Interviewer: The target is a thioredoxin domain-containing protein from Hexamita inflata: MLSLLVSFQLVADLTQTLPKHMSKNKPLFVSYVTRWSLESRPLQDQFDILERQLGHSKIRIAKVLCDVNPEICMEHDVPYFPHIVLYQPGQLPKIYKGQMTAELMQEWLKTNLK

The starting binder is a nanobody: QVQLQESGGGLVQAGGSLKLSCTASGLIFSIYLMGWFRQIARKKREFVASISPGDGSTNYLDSVKGRFIISRDDAKNTLYLQMNSLKPEDTAVYYCAAARFDPSSSSGRITTYWGQGTQVTVSS

In silico complex, binder last:
């Protein structure tokens, strides 16, 4: 019973709601993926770890499924998968190009968050 | 050398109608996801409408549903947007887009081509 009151925070699925979250005054770290790329690589596990370590704080950890909503991925100029982007209010998007581990993404975020 | 050329933009009064066209060359039109996007001055480009290759399934921005009708003529390599009941907030540059999604590799790619845009101005 007590375990039912302690839920994991999950990586937000913004496939249909990304524009709504882009207008909020909160940093957003988004992985643009497809369902097969998510399954073919351990990126989902790493984003889950990242959410547990950084969740509810000053940044939202999220995913967008481009095979489900290709139009939003076209709108955001996504060229390949996975494509990982930090959005911050008042700043240009910053593309993460490092290795796909929660540790390295977290260190990169420490440097790039304002 | 892929080319998308929009036409049919112009000035129209609120409540009026326009029909946009986009003619494509340098690609196999029938296998592309085709779409219309628009850019209001000093804002990011936003999705308006799309039509899938094959079955012709459509998607629309909520604010244009029931007013705009996307269609395609694969024999003429042409995409259309019938815009009815136009409002001043529809004023924008409208862009034609063509995308081919290739999920065949573990990395996947999406190739997107853009037109030059056509201005639509809706006066009150």
């Amino acid at each position: 019973m007590l375990s039912l009151l302690v839920s994991f925070q999950l990586v937000a699925d913004l496939t249909q709601t990304l524009p709504k979250h882009m207008s909020k005054n909160k940093p957003l770290f988004v992985s643009y993926v497809t369902r097969w790329s998510l399954e073919s690589r351990p990126l989902q596990d790493q984003f889950d770890i990242l959410e547990r370590q950084l969740g509810h704080s000053k940044i939202r950890i999220a995913k967008v499924l481009c095979d489900v909503n290709p139009e939003i991925c076209m709108e955001h100029d996504v060229p390949y998968f996975p494509h990982i982007v930090l959005y911050q209010p008042g700043q240009l998007p910053k593309i993460y190009k490092g290795q796909m581990t929660a540790e390295l993404m977290q260190e990169w975020l420490k440097t790039n968050l304002k | 050398q892929v080319q998308l050329q929009e036409s049919g933009g112009g000035l129209v009064q609120a409540g009026g109608s326009l029909k946009l066209s986009c003619t494509a060359s340098g690609l196999i039109f029938s296998i592309y996801l085709m779409g219309w996007f628009r850019q209001i001055a000093r804002k990011k480009r936003e999705f308006v409408a799309s039509i899938s290759p094959g079955d012709g399934s459509t998607n629309y921005l909520d604010s244009v549903k029931g007013r705009f009708i996307i269609s395609r003529d694969d024999a003429k390599n042409t995409l259309y947007l019938q815009m009815n009941s136009l409002k001043p907030e529809d004023t924008a540059v409208y862009y034609c887009a063509a995308a081919r999604f290739d999920p065949s590799s573990s990395s996947g790619r999406i190739t997107t081509y853009w037109g030059q845009g056509t201005q639509v101005t809706v006066s009150s």

How does it sit?

Designer: All structures and outcomes here are computed, with no experimental confirmation. Numbering runs sequentially along each chain. The nanobody's Leu33, Phe37, Phe47, Ser50, Ala99 and Thr112 cover the target helix spanning Pro70 to Glu75, and framework Arg45 forms a salt bridge with target Asp77. Its CDR3 loop reaches the target's loops at Trp36, Pro79 and Phe81.

Interviewer: What does Ser50Asp/Ser106Ile do?

Designer: Ser50, in CDR2, hydrogen-bonds to target Glu71, while Ser106, in CDR3, grazes target Ser37. Predicted binding is far weaker, with no reliable pose. Aspartate may repel the glutamate, though the swaps aren't separated.

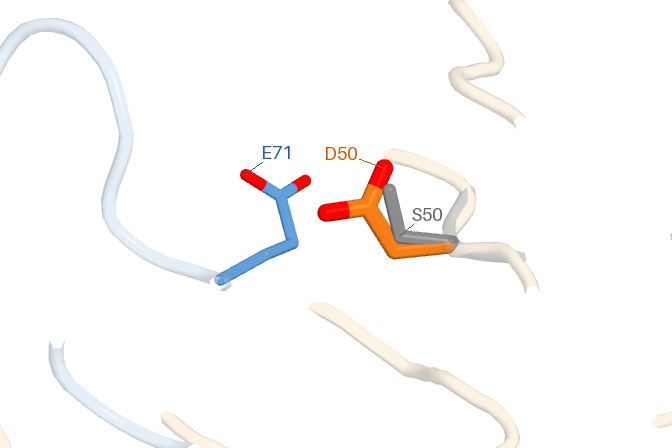
Ser50Asp beside target Glu71, with the old side chain gray, the new one orange and target residues blue. In every panel, a dashed line is a polar contact in that particular model; the text goes by what most predictions agree on, which may be fewer bonds.

Interviewer: And Phe101Tyr/Pro103Ala?

Designer: These CDR3 residues rest against target Phe81 and Trp36, respectively. The design comes out far behind in the prediction and has no clear placement. An added hydroxyl or a lost ring could disturb the nonpolar packing.

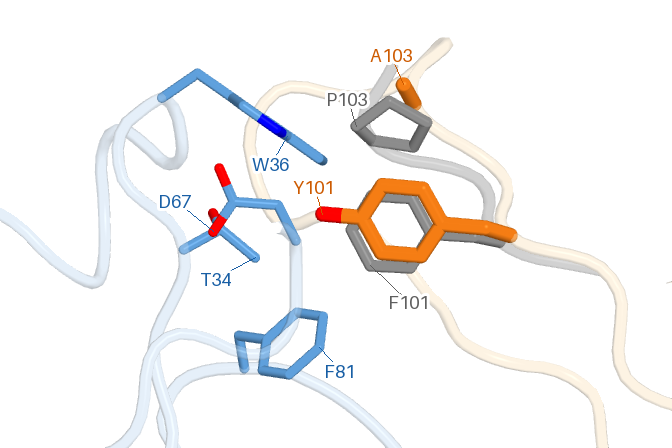
Phe101Tyr/Pro103Ala near target Trp36 and Phe81.

Interviewer: Ser50Tyr/Pro103Val changes the partners of target Glu71 and Trp36. What happens?

Designer: It is predicted to weaken binding greatly, leaving the pose uncertain. Tyrosine may be too bulky for serine's space, but valine could contribute.

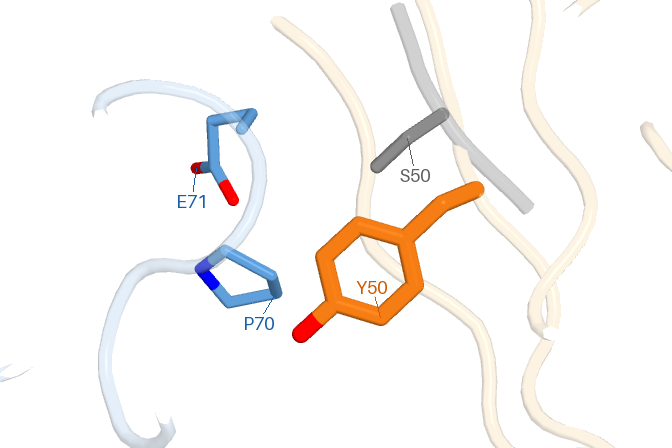
Ser50Tyr near target Pro70 and Glu71.

Interviewer: How about Leu33Asp, in CDR1?

Designer: Leu33 lies against target Pro70. Predicted binding is much weaker, and no dependable complex emerges. Aspartate probably sacrifices a hydrophobic contact while bringing negative charge near target Glu71.

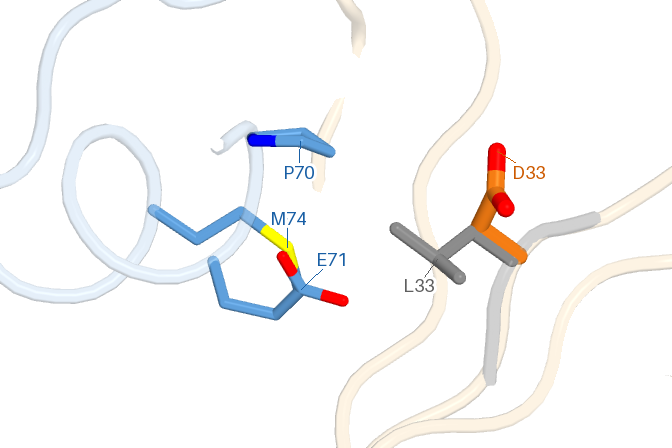
Leu33Asp with target Pro70, Glu71 and Met74.

Interviewer: What about Ser50Pro/Ser105Leu?

Designer: Ser50 bonds to target Glu71, whereas Ser105, in CDR3, has no consistent partner. The pair falls far behind in the prediction, without a settled pose. Proline removes the bonding hydroxyl and may distort the backbone, though leucine's share is unknown.

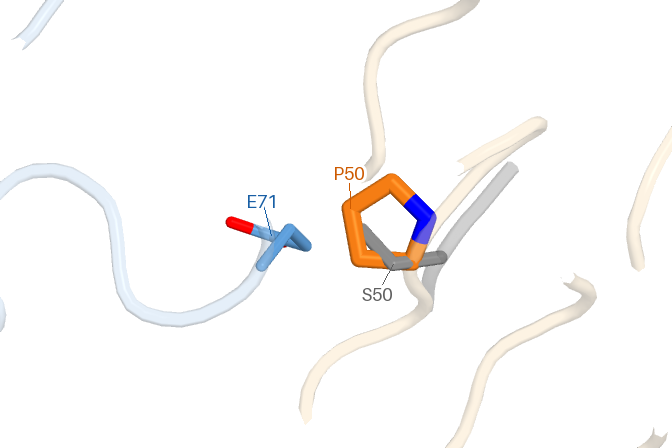
Ser50Pro beside target Glu71.

Interviewer: And Ser107Lys/Ile110Ser, in CDR3?

Designer: Ser107 and Ile110 make backbone hydrogen bonds to target Phe81 and Pro79, respectively, and isoleucine nestles against both. Predicted binding is far weaker, and the new contacts are uncertain. Losing that hydrophobic support might loosen the backbone pairing.

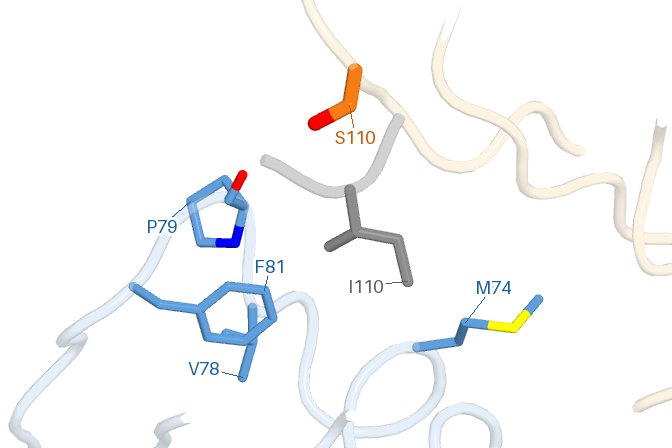
Ile110Ser near target Pro79 and Phe81.

Interviewer: Ser105Gln replaces a residue with no regular contact. Does it matter?

Designer: Predicted binding is about the same, so the starting design remains the incumbent. Glutamine only brushes target Trp36, probably adding little, and the binder's Thr112 loses contact with target Met74.

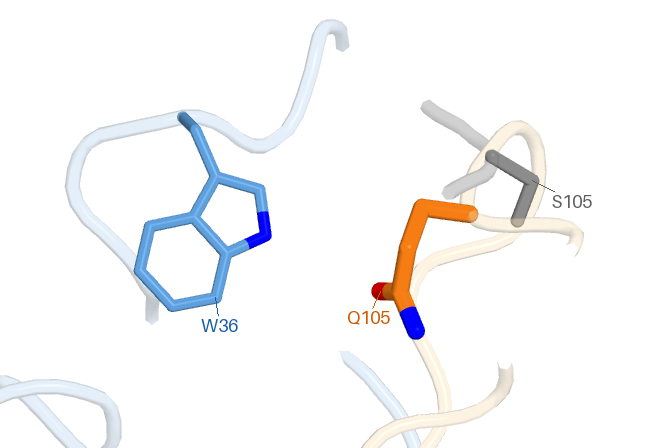
Ser105Gln near target Trp36.

Interviewer: What does Pro103Tyr do?

Designer: Pro103 leans on target Trp36. This swap is predicted to strengthen binding, and the design becomes the incumbent. Tyrosine meets the same tryptophan, plausibly offering its broad ring more surface.

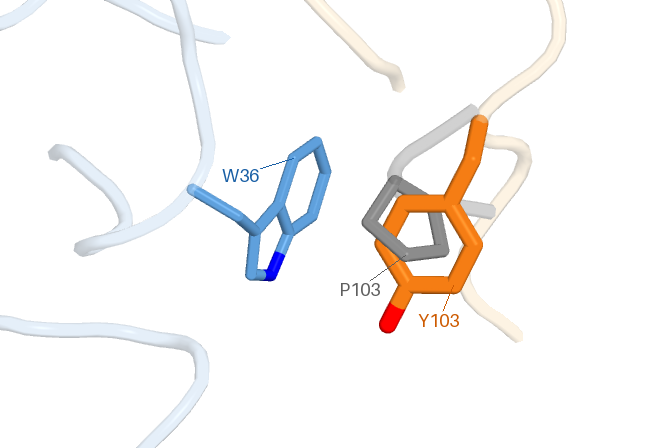
Pro103Tyr beside target Trp36.

Interviewer: From there, Phe101Gly?

Designer: In the incumbent, Phe101 touches target Cys66, Pro70 and Phe81. The design comes out far behind in the prediction, with no trustworthy pose. Removing the ring likely hollows out the interface.

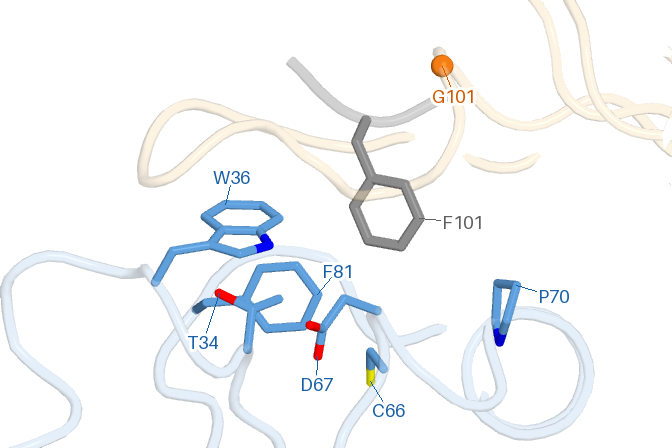
Phe101Gly among target Cys66, Pro70 and Phe81.

Interviewer: And Thr112Arg, where CDR3 meets target Met74?

Designer: Predicted binding is weaker. Arginine forms a salt bridge with target Asp77, hydrogen-bonds to its backbone and touches target Pro79. Those gains may not repay the lost methionine contact and the cost of immobilizing a long, charged side chain.

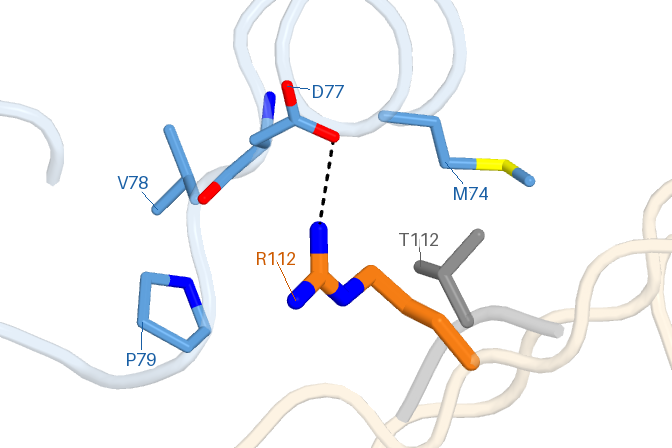
Thr112Arg with target Met74, Asp77 and Pro79.

Interviewer: How does Ser106Gly fare?

Designer: Ser106 now sits against target Leu38, sharing a backbone hydrogen bond. The prediction is essentially level, and the incumbent stays. Glycine holds no lasting contact, suggesting that this interaction is dispensable.

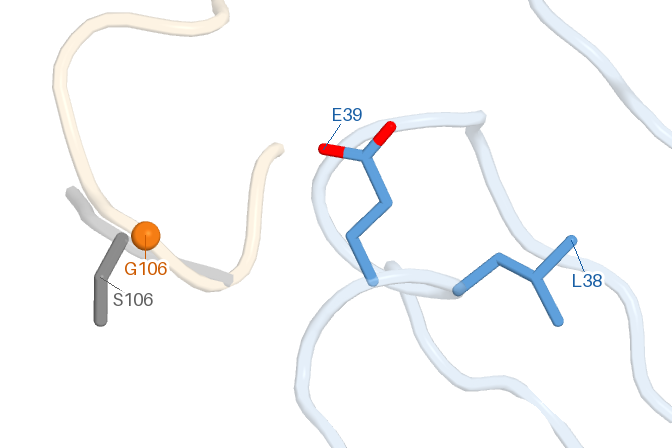
Ser106Gly near target Leu38 and Glu39.

Interviewer: And Arg109Tyr, where CDR3 lies along target Tyr80?

Designer: Predicted binding hardly changes, so arginine stays. Tyrosine contacts the same ring, and either side chain seems to supply enough surface.

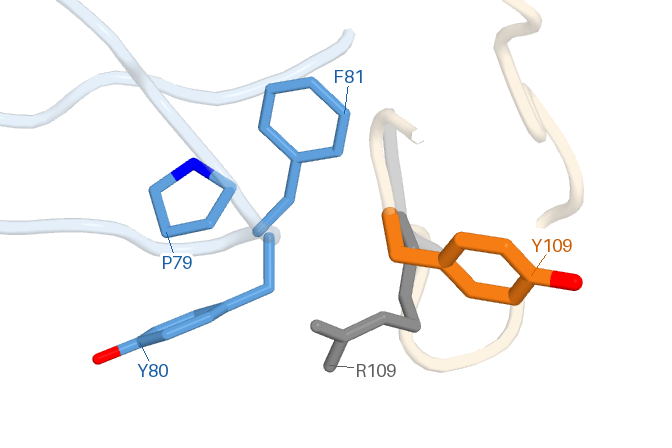
Arg109Tyr beside target Tyr80.

Interviewer: What about Asn59Tyr/Ser106Lys?

Designer: Asn59, in CDR2, skims target Glu71, and Ser106 pairs with target Leu38. Together the swaps are predicted to weaken binding sharply. Tyrosine still only skims, while lysine loses the pairing. Glycine lost it without penalty, so these contacts don't explain the drop.

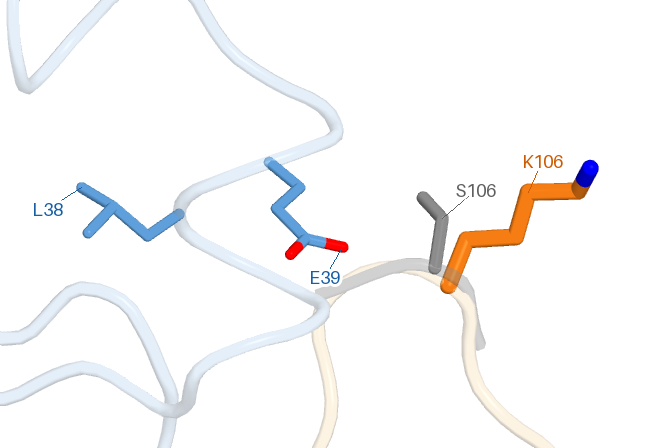
Ser106Lys near target Leu38 and Glu39.

Interviewer: And Tyr103Pro/Gly108Arg?

Designer: Tyr103 covers target Trp36, and Gly108, also in CDR3, bonds backbone to backbone with target Phe81. Predicted binding is far weaker, with the placement unresolved. Restoring proline presumably surrenders the earlier gain, and arginine may crowd the backbone pairing.

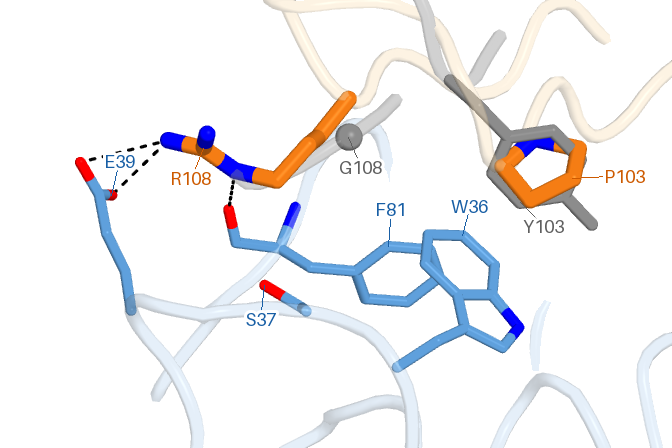
Tyr103Pro/Gly108Arg near target Trp36 and Phe81.

Interviewer: Leu33Lys/Arg109Met changes the partners of target Pro70 and Tyr80. With what result?

Designer: It comes out behind in the prediction. Lysine keeps the proline contact and adds a salt bridge to target Glu71, but methionine makes only glancing contacts. Binder Tyr103 gains target Asp67, while binder Phe101 trades target Cys66 and Phe81 for Met74. That rearrangement may outweigh the bridge, though neither swap can be singled out.

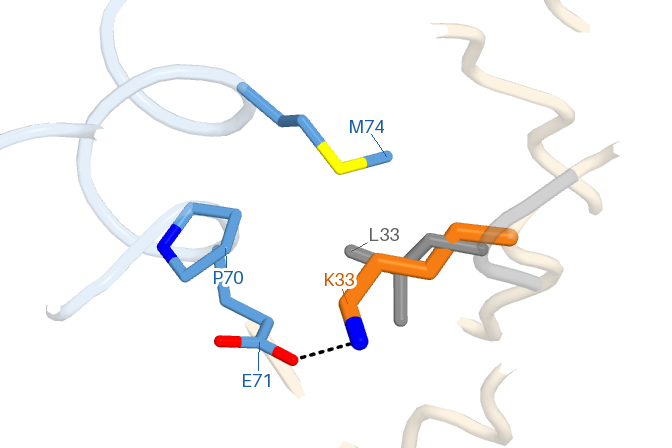
Leu33Lys with target Pro70, Glu71 and Met74.

Interviewer: What does Phe101His do to the packing against target Cys66, Pro70 and Phe81?

Designer: Predicted binding is much weaker, and the pose is too uncertain to read. Histidine is aromatic but smaller and more polar, which probably suits this hydrophobic patch poorly.

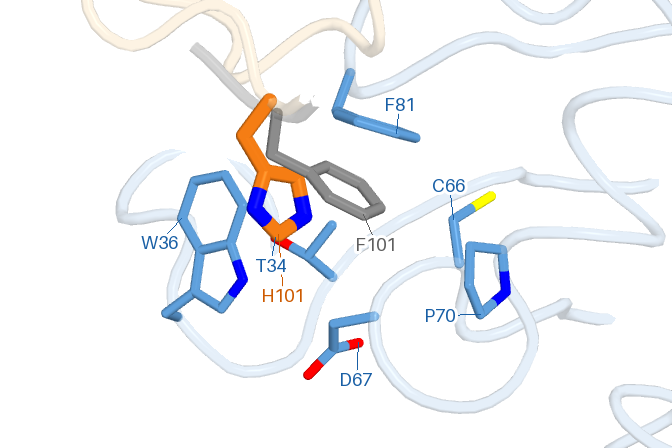
Phe101His among target Cys66, Pro70 and Phe81.

Interviewer: And Phe101Ile/Arg109Asp?

Designer: Phe101 fills that same patch, and Arg109 flanks target Tyr80. The design lands far behind in the prediction, lacking a convincing pose. Branched isoleucine may not replace a flat ring, although the charge reversal could also hurt.

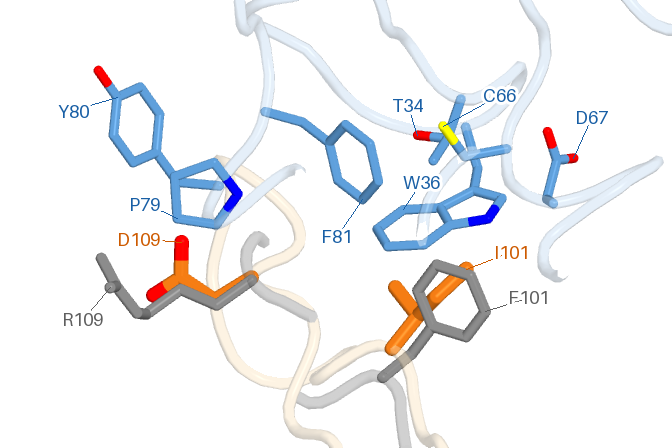
Phe101Ile/Arg109Asp near target Cys66, Tyr80 and Phe81.

Interviewer: How about Tyr103Arg/Ser107Val?

Designer: Tyr103 rests on target Trp36, while Ser107 now just brushes target Ser37, Glu39 and Phe81. The pair comes out ahead in the prediction and is carried forward. Arginine stays on the tryptophan, valine lightly touches target Glu39, Tyr80 and Phe81, and binder Phe101 gains target Asp67. Attraction between arginine's positive charge and the aromatic ring could help, but the credit can't be divided.

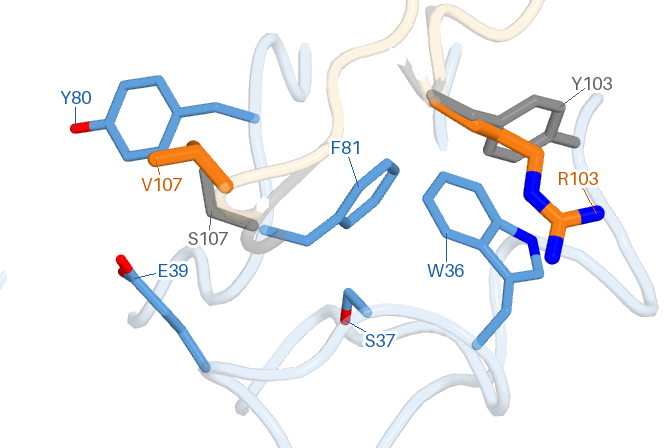
Tyr103Arg/Ser107Val near target Trp36, Glu39, Tyr80 and Phe81.

Interviewer: And Gly108Val/Ile110Leu?

Designer: Gly108 and Ile110 bond to the backbone of target Phe81 and Pro79, respectively, with isoleucine pressed against both. Predicted binding is stronger, making this the incumbent. Both bonds persist, valine adds packing against target Trp36 and Phe81, and leucine meets target Cys73 and Phe81. Together they likely fill the hydrophobic space more completely.

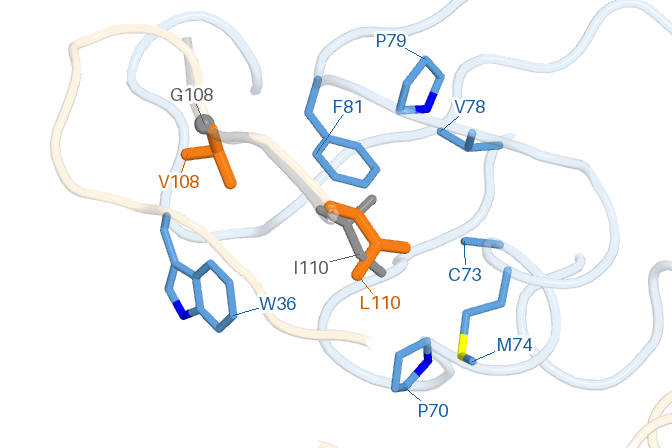
Gly108Val/Ile110Leu with target Trp36, Cys73, Pro79 and Phe81.

Interviewer: Which design is best overall?

Designer: That one, carrying Pro103Arg/Ser107Val/Gly108Val/Ile110Leu. Its predicted binding is far stronger than the starting design's, and its interface is confidently modelled. Its sequence is: QVQLQESGGGLVQAGGSLKLSCTASGLIFSIYLMGWFRQIARKKREFVASISPGDGSTNYLDSVKGRFIISRDDAKNTLYLQMNSLKPEDTAVYYCAAARFDRSSSVVRLTTYWGQGTQVTVSS

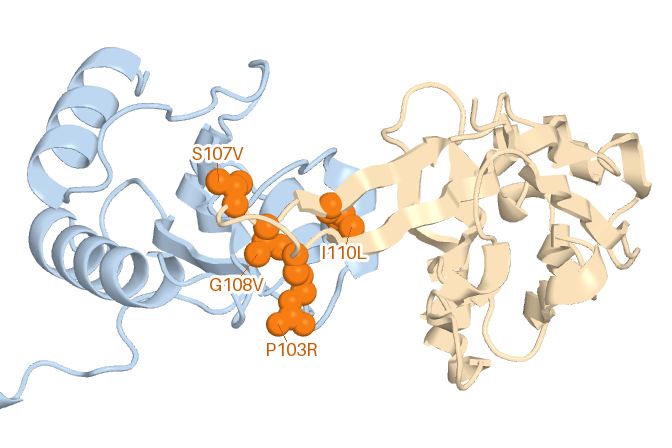
The final complex, with the target pale blue, the binder pale orange and side chains that differ from the start as orange spheres.

Interviewer: So what does this target want from a binder?

Designer: The predictions favor a CDR3 that packs closely around target Trp36 and Phe81 while hydrogen-bonding to the backbone of target Pro79 and Phe81. On the binder, that means phenylalanine at 101, a large side chain such as arginine or tyrosine at 103, and hydrophobic valine and leucine at 108 and 110, whose benefit is seen only as a pair. Val107 accompanies Arg103, but its own contribution is unknown.

Against the target helix and the loop just beyond, they favor keeping the binder's Leu33, Ser50 and Thr112, alongside the unvaried framework contacts from Phe37, Arg45 and Phe47. Binder positions 105, 106 and 109 tolerate some swaps. The predictions argue against shrinking Phe101 or making it polar, placing acids near target Glu71, and trading close packing for a salt bridge.